# Reshaping a nanobody against a head-tail connector protein

The starting design is a 122-residue nanobody that sits across a largely helical patch of a head-tail connector protein from Latilactobacillus. Every structure and outcome here is computed, with no experimental affinity data behind it.

Target sequence: MADERIAEILETVKMNLRIDWKDDDGLIKHKIKRSFKYFETITGATLDFDDDSAELELLLERVRYDWNNALDDFEVNFKREIFALIMTKAVEAEPNGED

Starting nanobody: QVQLVESGGGLVQPGGSLRLSCAASGFTEGPNIMGWYRQAPGKQRELVARFSSDGLTNYADSVKGRFTISGDNAKNTVYLQMNSLKPEDTAVYYCNALRIILGRHPKVYSYWGQGTQVTVSS

Predicted starting complex, target first:
Amino acid sequence: MADERIAEILETVKMNLRIDWKDDDGLIKHKIKRSFKYFETITGATLDFDDDSAELELLLERVRYDWNNALDDFEVNFKREIFALIMTKAVEAEPNGED
Amino acid sequence: QVQLVESGGGLVQPGGSLRLSCAASGFTEGPNIMGWYRQAPGKQRELVARFSSDGLTNYADSVKGRFTISGDNAKNTVYLQMNSLKPEDTAVYYCNALRIILGRHPKVYSYWGQGTQVTVSS
């Protein structure tokens, strides 16, 4: 994910969480990057996270749960949406790239 | 050891029907998602349909309305009912199963069958 896109997502996260200080930007970026890796791992795909996409909505929710020390509850609450994302986005057939 | 065994392929005329089956064995916990891919000669393997253990489905646009995926979770088996078959559906059809372990460090294990030939020819 490009650094410019991470910075855009950071501002969206801060708006949603009502954070107007900069001291936690590094921590929040780390949580964003972990959530990118999470969705990339479970789908095996490069996701666009376009504005209004299902994957962006799920990423924003996962970061919010992470921020609130409730990350273990994210999958319980969004299991169906997570699997719907996998059903539509996963790429399984590309074994030759696994080298 | 995990194994996926496809059956039900064959030769059929255009407009005909076939029903594919894929039985998964060797899972200590059943797979979360099973599905069908196909590969025609000279083409890349493409998704046909997926079925989740809680009943979600997804289809390639080219087969919507003609193919139906269903499953029997107790038997770890998935079926593909293929109706209104066209010559363009000719391919080797592969069963795929995913075992997805969620959590902070998720893991995905992918398993493939050997394939079953479907030929649609007049």

Residues are numbered sequentially along each chain, without an antibody numbering scheme.

The binder's CDR1 rests on target F83, I86 and M87, and CDR2 gathers around M87. CDR3 reaches target E75 and lays P106 against Y38, T41 and I42, while framework residues Y37 and W112 flank target E92. Each new design is compared with the working design, the best so far.

## L56Q+L98K+R104Y

Is L56Q+L98K+R104Y expected to increase affinity for the target? Yes, an increase is expected, and this becomes the working design.

In CDR2, Q56 trades some of leucine's nonpolar contact for a hydrogen bond to the backbone of target R80. In CDR3, K98 forms a salt bridge with target E92, where leucine had no lasting partner. Y104 gives up arginine's salt bridge with target D72, but lies against R34 and L71 and hydrogen-bonds to R34. Binder Y37 also gains a hydrogen bond to E92. Because the substitutions arrive together, none can take the credit alone.

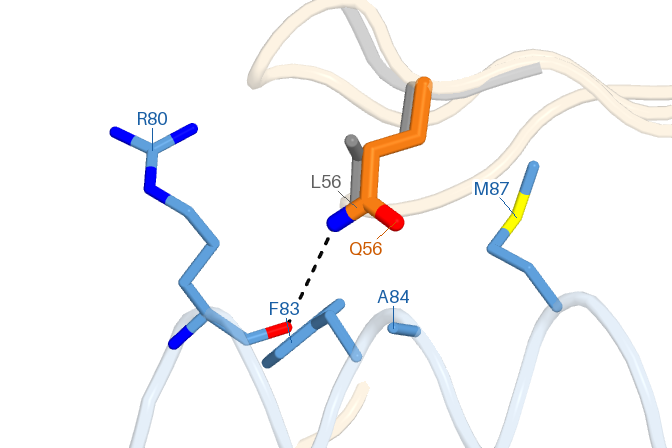
L56Q near target R80, F83, A84 and M87, with the old side chain gray, the new one orange and target residues blue. The close-ups each come from a single predicted structure, whose polar contacts are dashed; the text counts only contacts that most of the models share.

## S52N

How does S52N alter the way the binder recognises the target? Recognition is predicted to worsen.

Serine in CDR2 nestles against target M87, whereas asparagine only grazes F83 and M87. Binder L102 gains contact with target I42, but D54 loses its salt bridge and Q56 its hydrogen bond, both to target R80. The larger side chain may nudge the loop out of place.

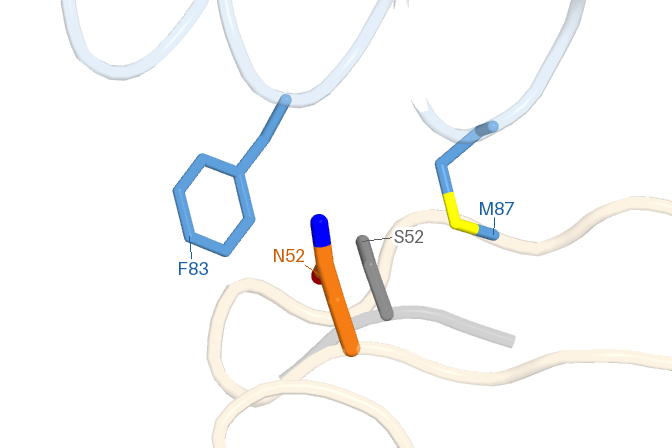
S52N beside target F83 and M87.

## P106V

How would P106V change the binder's engagement with the target? It is predicted to weaken engagement greatly.

Valine touches the same target residues as proline, Y38, T41 and I42, yet binder V108 loses its contact with I42. Proline's ring restricts the backbone, so it probably holds CDR3 in shape as well as covering this patch.

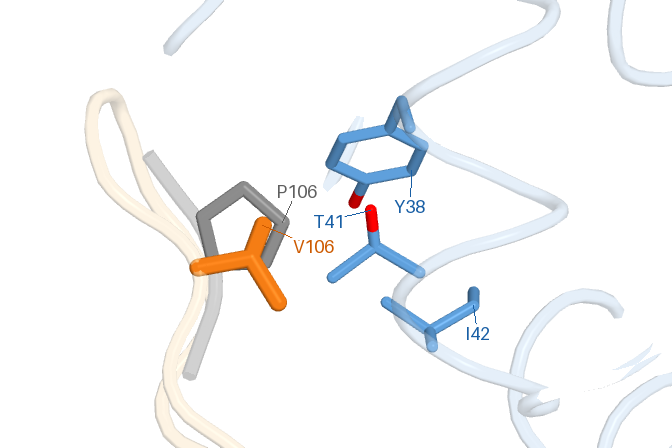
P106V with target Y38, T41 and I42.

## S52T

Would S52T leave the binder binding any differently from the working design? Yes, much more weakly, by prediction.

Serine rests on target M87, but with threonine no reliable pose emerges. The extra methyl group may crowd the site, though there are no trustworthy contacts to confirm this.

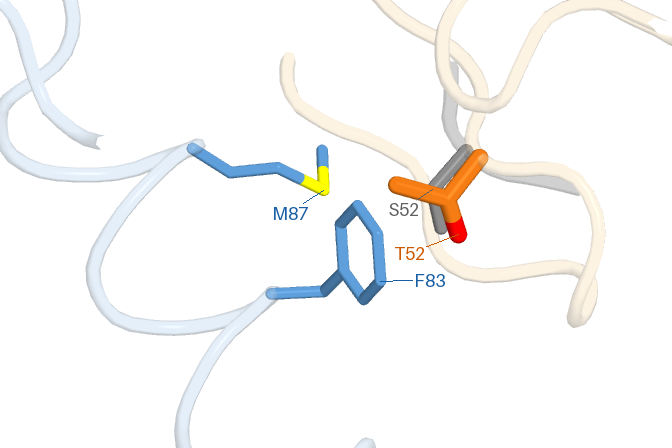
S52T near target F83 and M87.

## I33F+L102T+Y104D

Is I33F+L102T+Y104D expected to raise affinity? No; a large decrease is expected.

Binder I33 covers target F83, I86 and M87, L102 meets E75 and I82, and Y104 lies on R34 and L71. After the substitutions the nanobody docks differently, with F33 on target M15, T102 on N16 and D104 paired with R64. Changing so much nonpolar surface at once may undo the original fit.

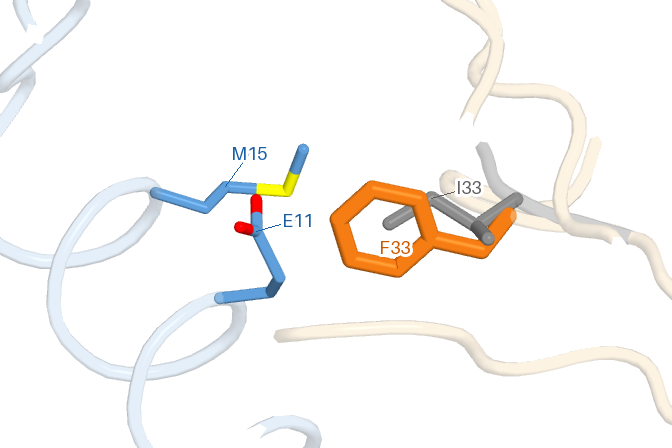
I33F with target E11 and M15, the old binder laid onto the new pose.

## F51I

How does F51I alter recognition? Predicted recognition is essentially unchanged, and the substitution is not kept.

Either side chain at this CDR2 position merely brushes target M87, which may explain the tolerance. Binder I33 loses contact with target I86 and Q56 its hydrogen bond to R80, at no clear cost.

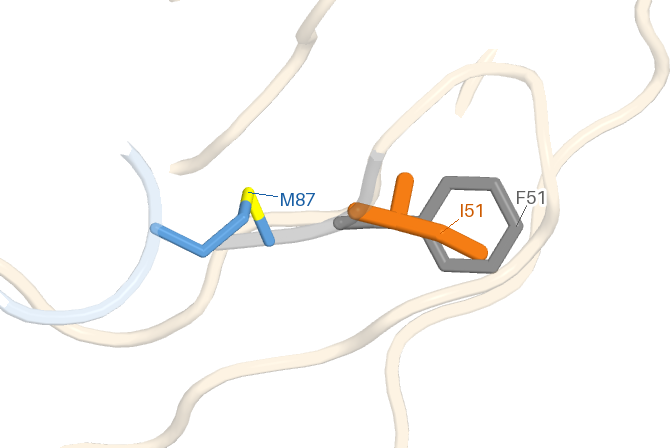
F51I beside target M87.

## F51V+K98S+Y104E

How would F51V+K98S+Y104E change engagement? The prediction is much weaker engagement.

V51 remains peripheral. S98 drops the salt bridge to target E92, and binder Y37's hydrogen bond and W112's contact with E92 go too. E104 pairs with target R34, but the ring's packing on R34 and L71 is gone. Either loss could outweigh the new charge pair.

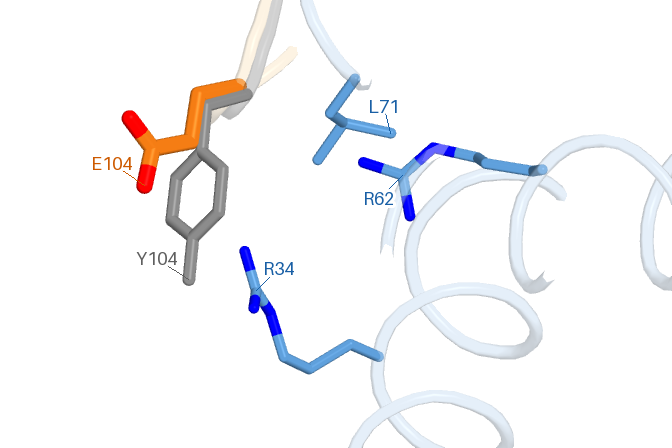
Y104E with target R34, R62 and L71.

## N32D

Would N32D make the binder bind any differently? Yes, it is predicted to bind more strongly, and N32D joins the working design.

This CDR1 residue rests on target F83 before and after, while binder I33 loses its contact with F83. Aspartate keeps roughly the same shape and adds a negative charge, but no new salt bridge appears. The contacts do not explain the gain.

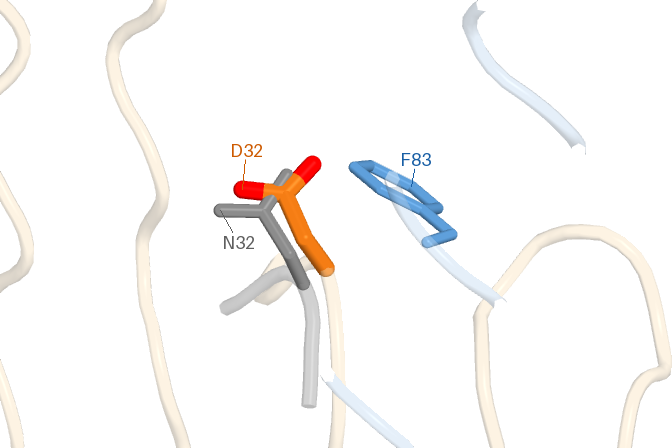
N32D beside target F83.

## S52A+S53N+Q56G

Is S52A+S53N+Q56G expected to increase affinity? No; a decrease is expected.

A52 keeps serine's contact with target M87, and N53 loses only a glancing touch on F83. G56 gives up glutamine's hydrogen bond to the target R80 backbone and its packing on R80 and A84. That is a plausible cause, though it is not isolated.

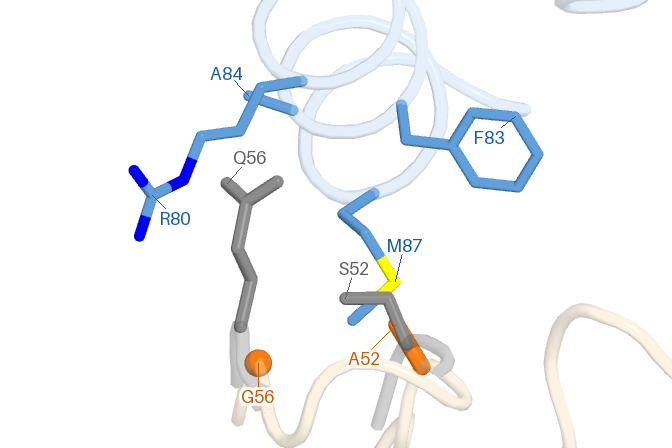
Q56G and S52A with target R80, F83, A84 and M87.

## S53N+Q56G+K98L

How does S53N+Q56G+K98L alter recognition? Predicted recognition worsens sharply.

The CDR2 losses at 53 and 56 recur, and leucine cannot replace K98's salt bridge to target E92. Hydrogen bonds from binder Y37 and S110 to E92 also vanish, as does Y104's to target R34. The steeper fall suggests that lysine helps organise the contacts around E92, although this design also differs from the previous one at 52.

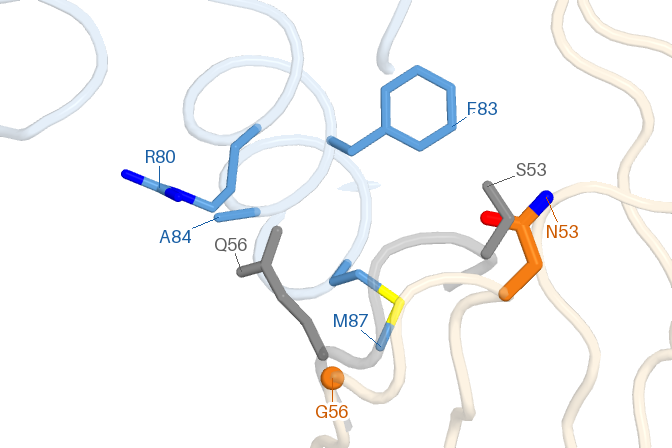
Q56G and S53N with target R80, F83, A84 and M87.

## S52R

How would S52R change engagement? It is predicted to weaken it greatly.

Arginine still touches target M87 and adds a hydrogen bond to T88, but the binder adopts a different pose. The long side chain probably cannot fit where serine sits.

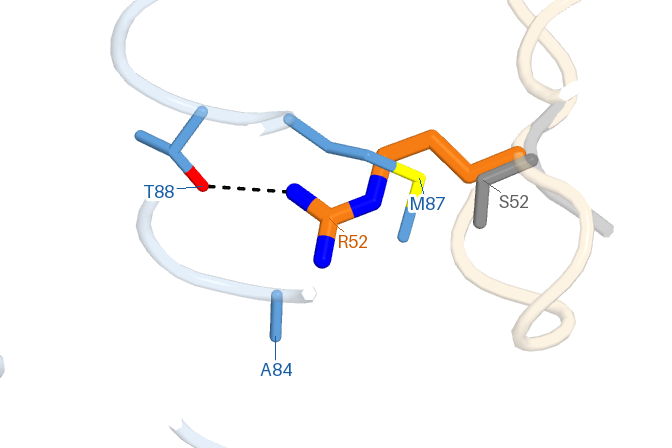
S52R with target A84, M87 and T88, the old binder laid onto the new pose.

## T57S+Y104K+V108K

Would T57S+Y104K+V108K leave the binder binding any differently? Yes, far more weakly in the model.

Position 57 stays marginal, while K104 finds no stable partner in place of target R34 and L71. A positive charge may be unwelcome beside that arginine. K108 leaves target I42 for a hydrogen bond to the T43 backbone and a salt bridge with D99. Binder L102 picks up I42, and N58 loses its packing on target M87. The new polar contacts apparently fail to repay the lost packing.

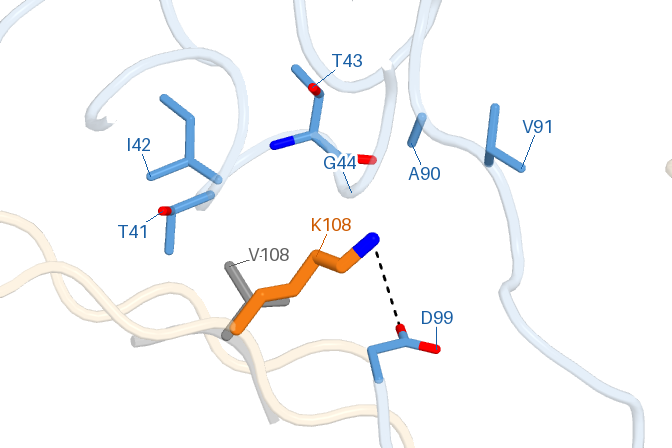
V108K with target residues including I42, T43 and D99.

## V108M

Is V108M expected to improve affinity? No; it is expected to fall.

Methionine keeps valine's contact with target I42. Binder L102 also reaches I42, and R50 gains a hydrogen bond to the target I86 backbone, so the contacts do not account for the decline. Compact valine may simply fit better than a long, flexible chain.

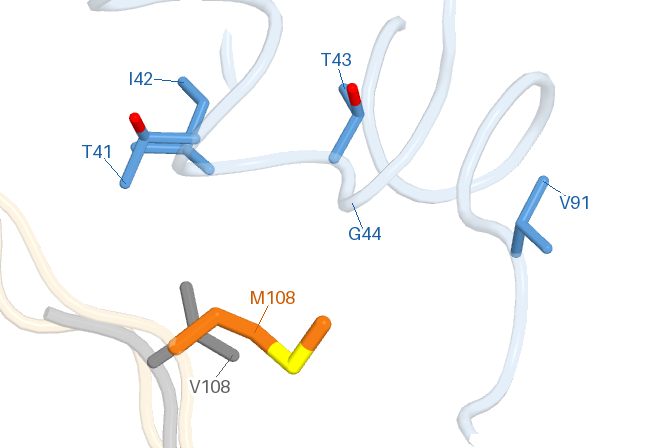
V108M with target T41, I42, T43, G44 and V91.

## Y104F

How does Y104F alter recognition? It is predicted to stay about the same, so the working design keeps tyrosine.

Phenylalanine lacks the hydroxyl and loses the hydrogen bond to target R34, but still lies against R34 and L71. The ring therefore seems to matter more than the hydrogen bond.

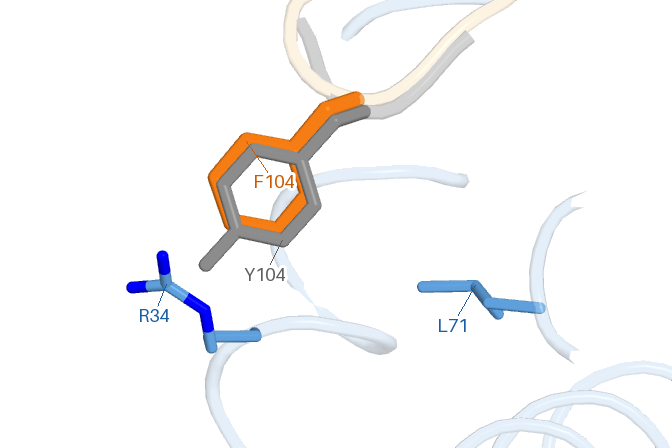
Y104F beside target R34 and L71.

## S52T with D32 in place

How would S52T change engagement now that the working design carries N32D? Much weaker engagement is again predicted.

This time threonine has a modelled contact with target M87, like serine. However, binder R50 loses its packing on target A90, and S110 its hydrogen bond to E92. Branching close to the backbone may shift the whole binder a little.

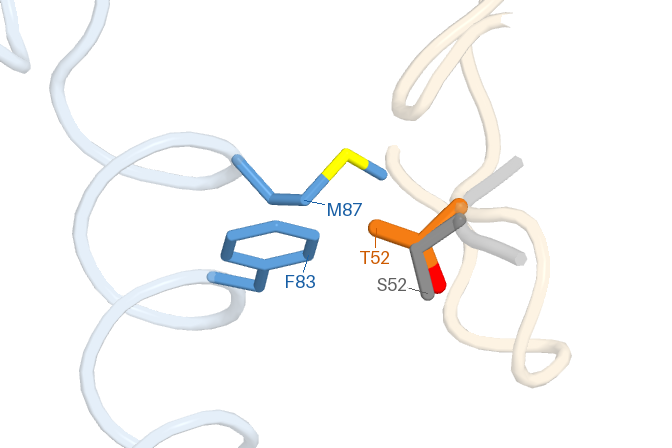
S52T with target F83 and M87.

## S52W

Would S52W leave the binder binding any differently? Yes, predicted binding is far weaker.

With tryptophan replacing the serine against target M87, the model settles on no dependable pose. Crowding is the likely reason, consistent with the other enlargements here.

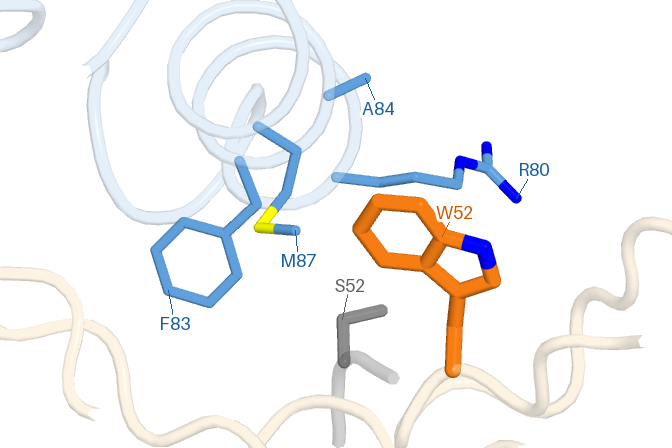
S52W near target R80, F83, A84 and M87.

## What this target wants

The best design carries N32D+L56Q+L98K+R104Y. It is predicted to bind far better than the start, with moderate confidence in its modelled interface.

Final nanobody: QVQLVESGGGLVQPGGSLRLSCAASGFTEGPDIMGWYRQAPGKQRELVARFSSDGQTNYADSVKGRFTISGDNAKNTVYLQMNSLKPEDTAVYYCNAKRIILGYHPKVYSYWGQGTQVTVSS

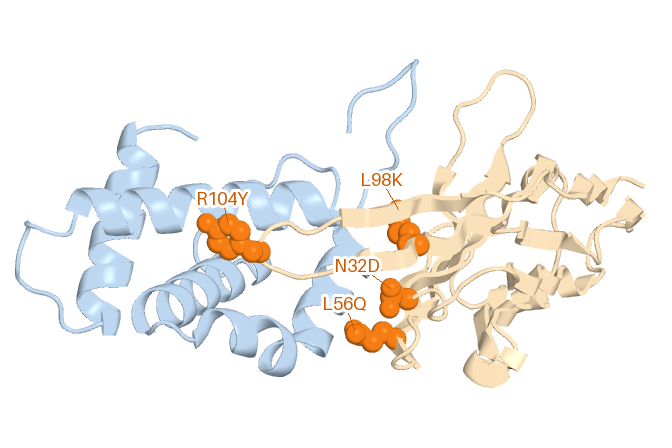
The final complex, with the target pale blue, the binder pale orange and side chains that differ from the start as orange spheres.

The predictions favor close packing on target F83, I86 and M87, supplied by binder residues including I33, R50 and I100. Position 52 needs to stay small, with serine preferred, and aspartate is favored over asparagine at 32. In CDR3, the predictions favor proline at 106 and compact valine at 108 against the target's I42 patch, plus an aromatic ring at 104 against R34 and L71.

Around that packing, the favored designs pair binder D54 and Q56 with target R80, and surround target E92 with K98, Y37, S110 and W112. The evidence for Q56 and K98 comes only from combined substitutions.

The predictions argue against enlarging 52 or replacing P106 with valine, and against combinations that remove K98 or swap the ring at 104 for a charge. Here a new salt bridge or hydrogen bond is no assurance of stronger predicted binding when the surrounding fit is lost.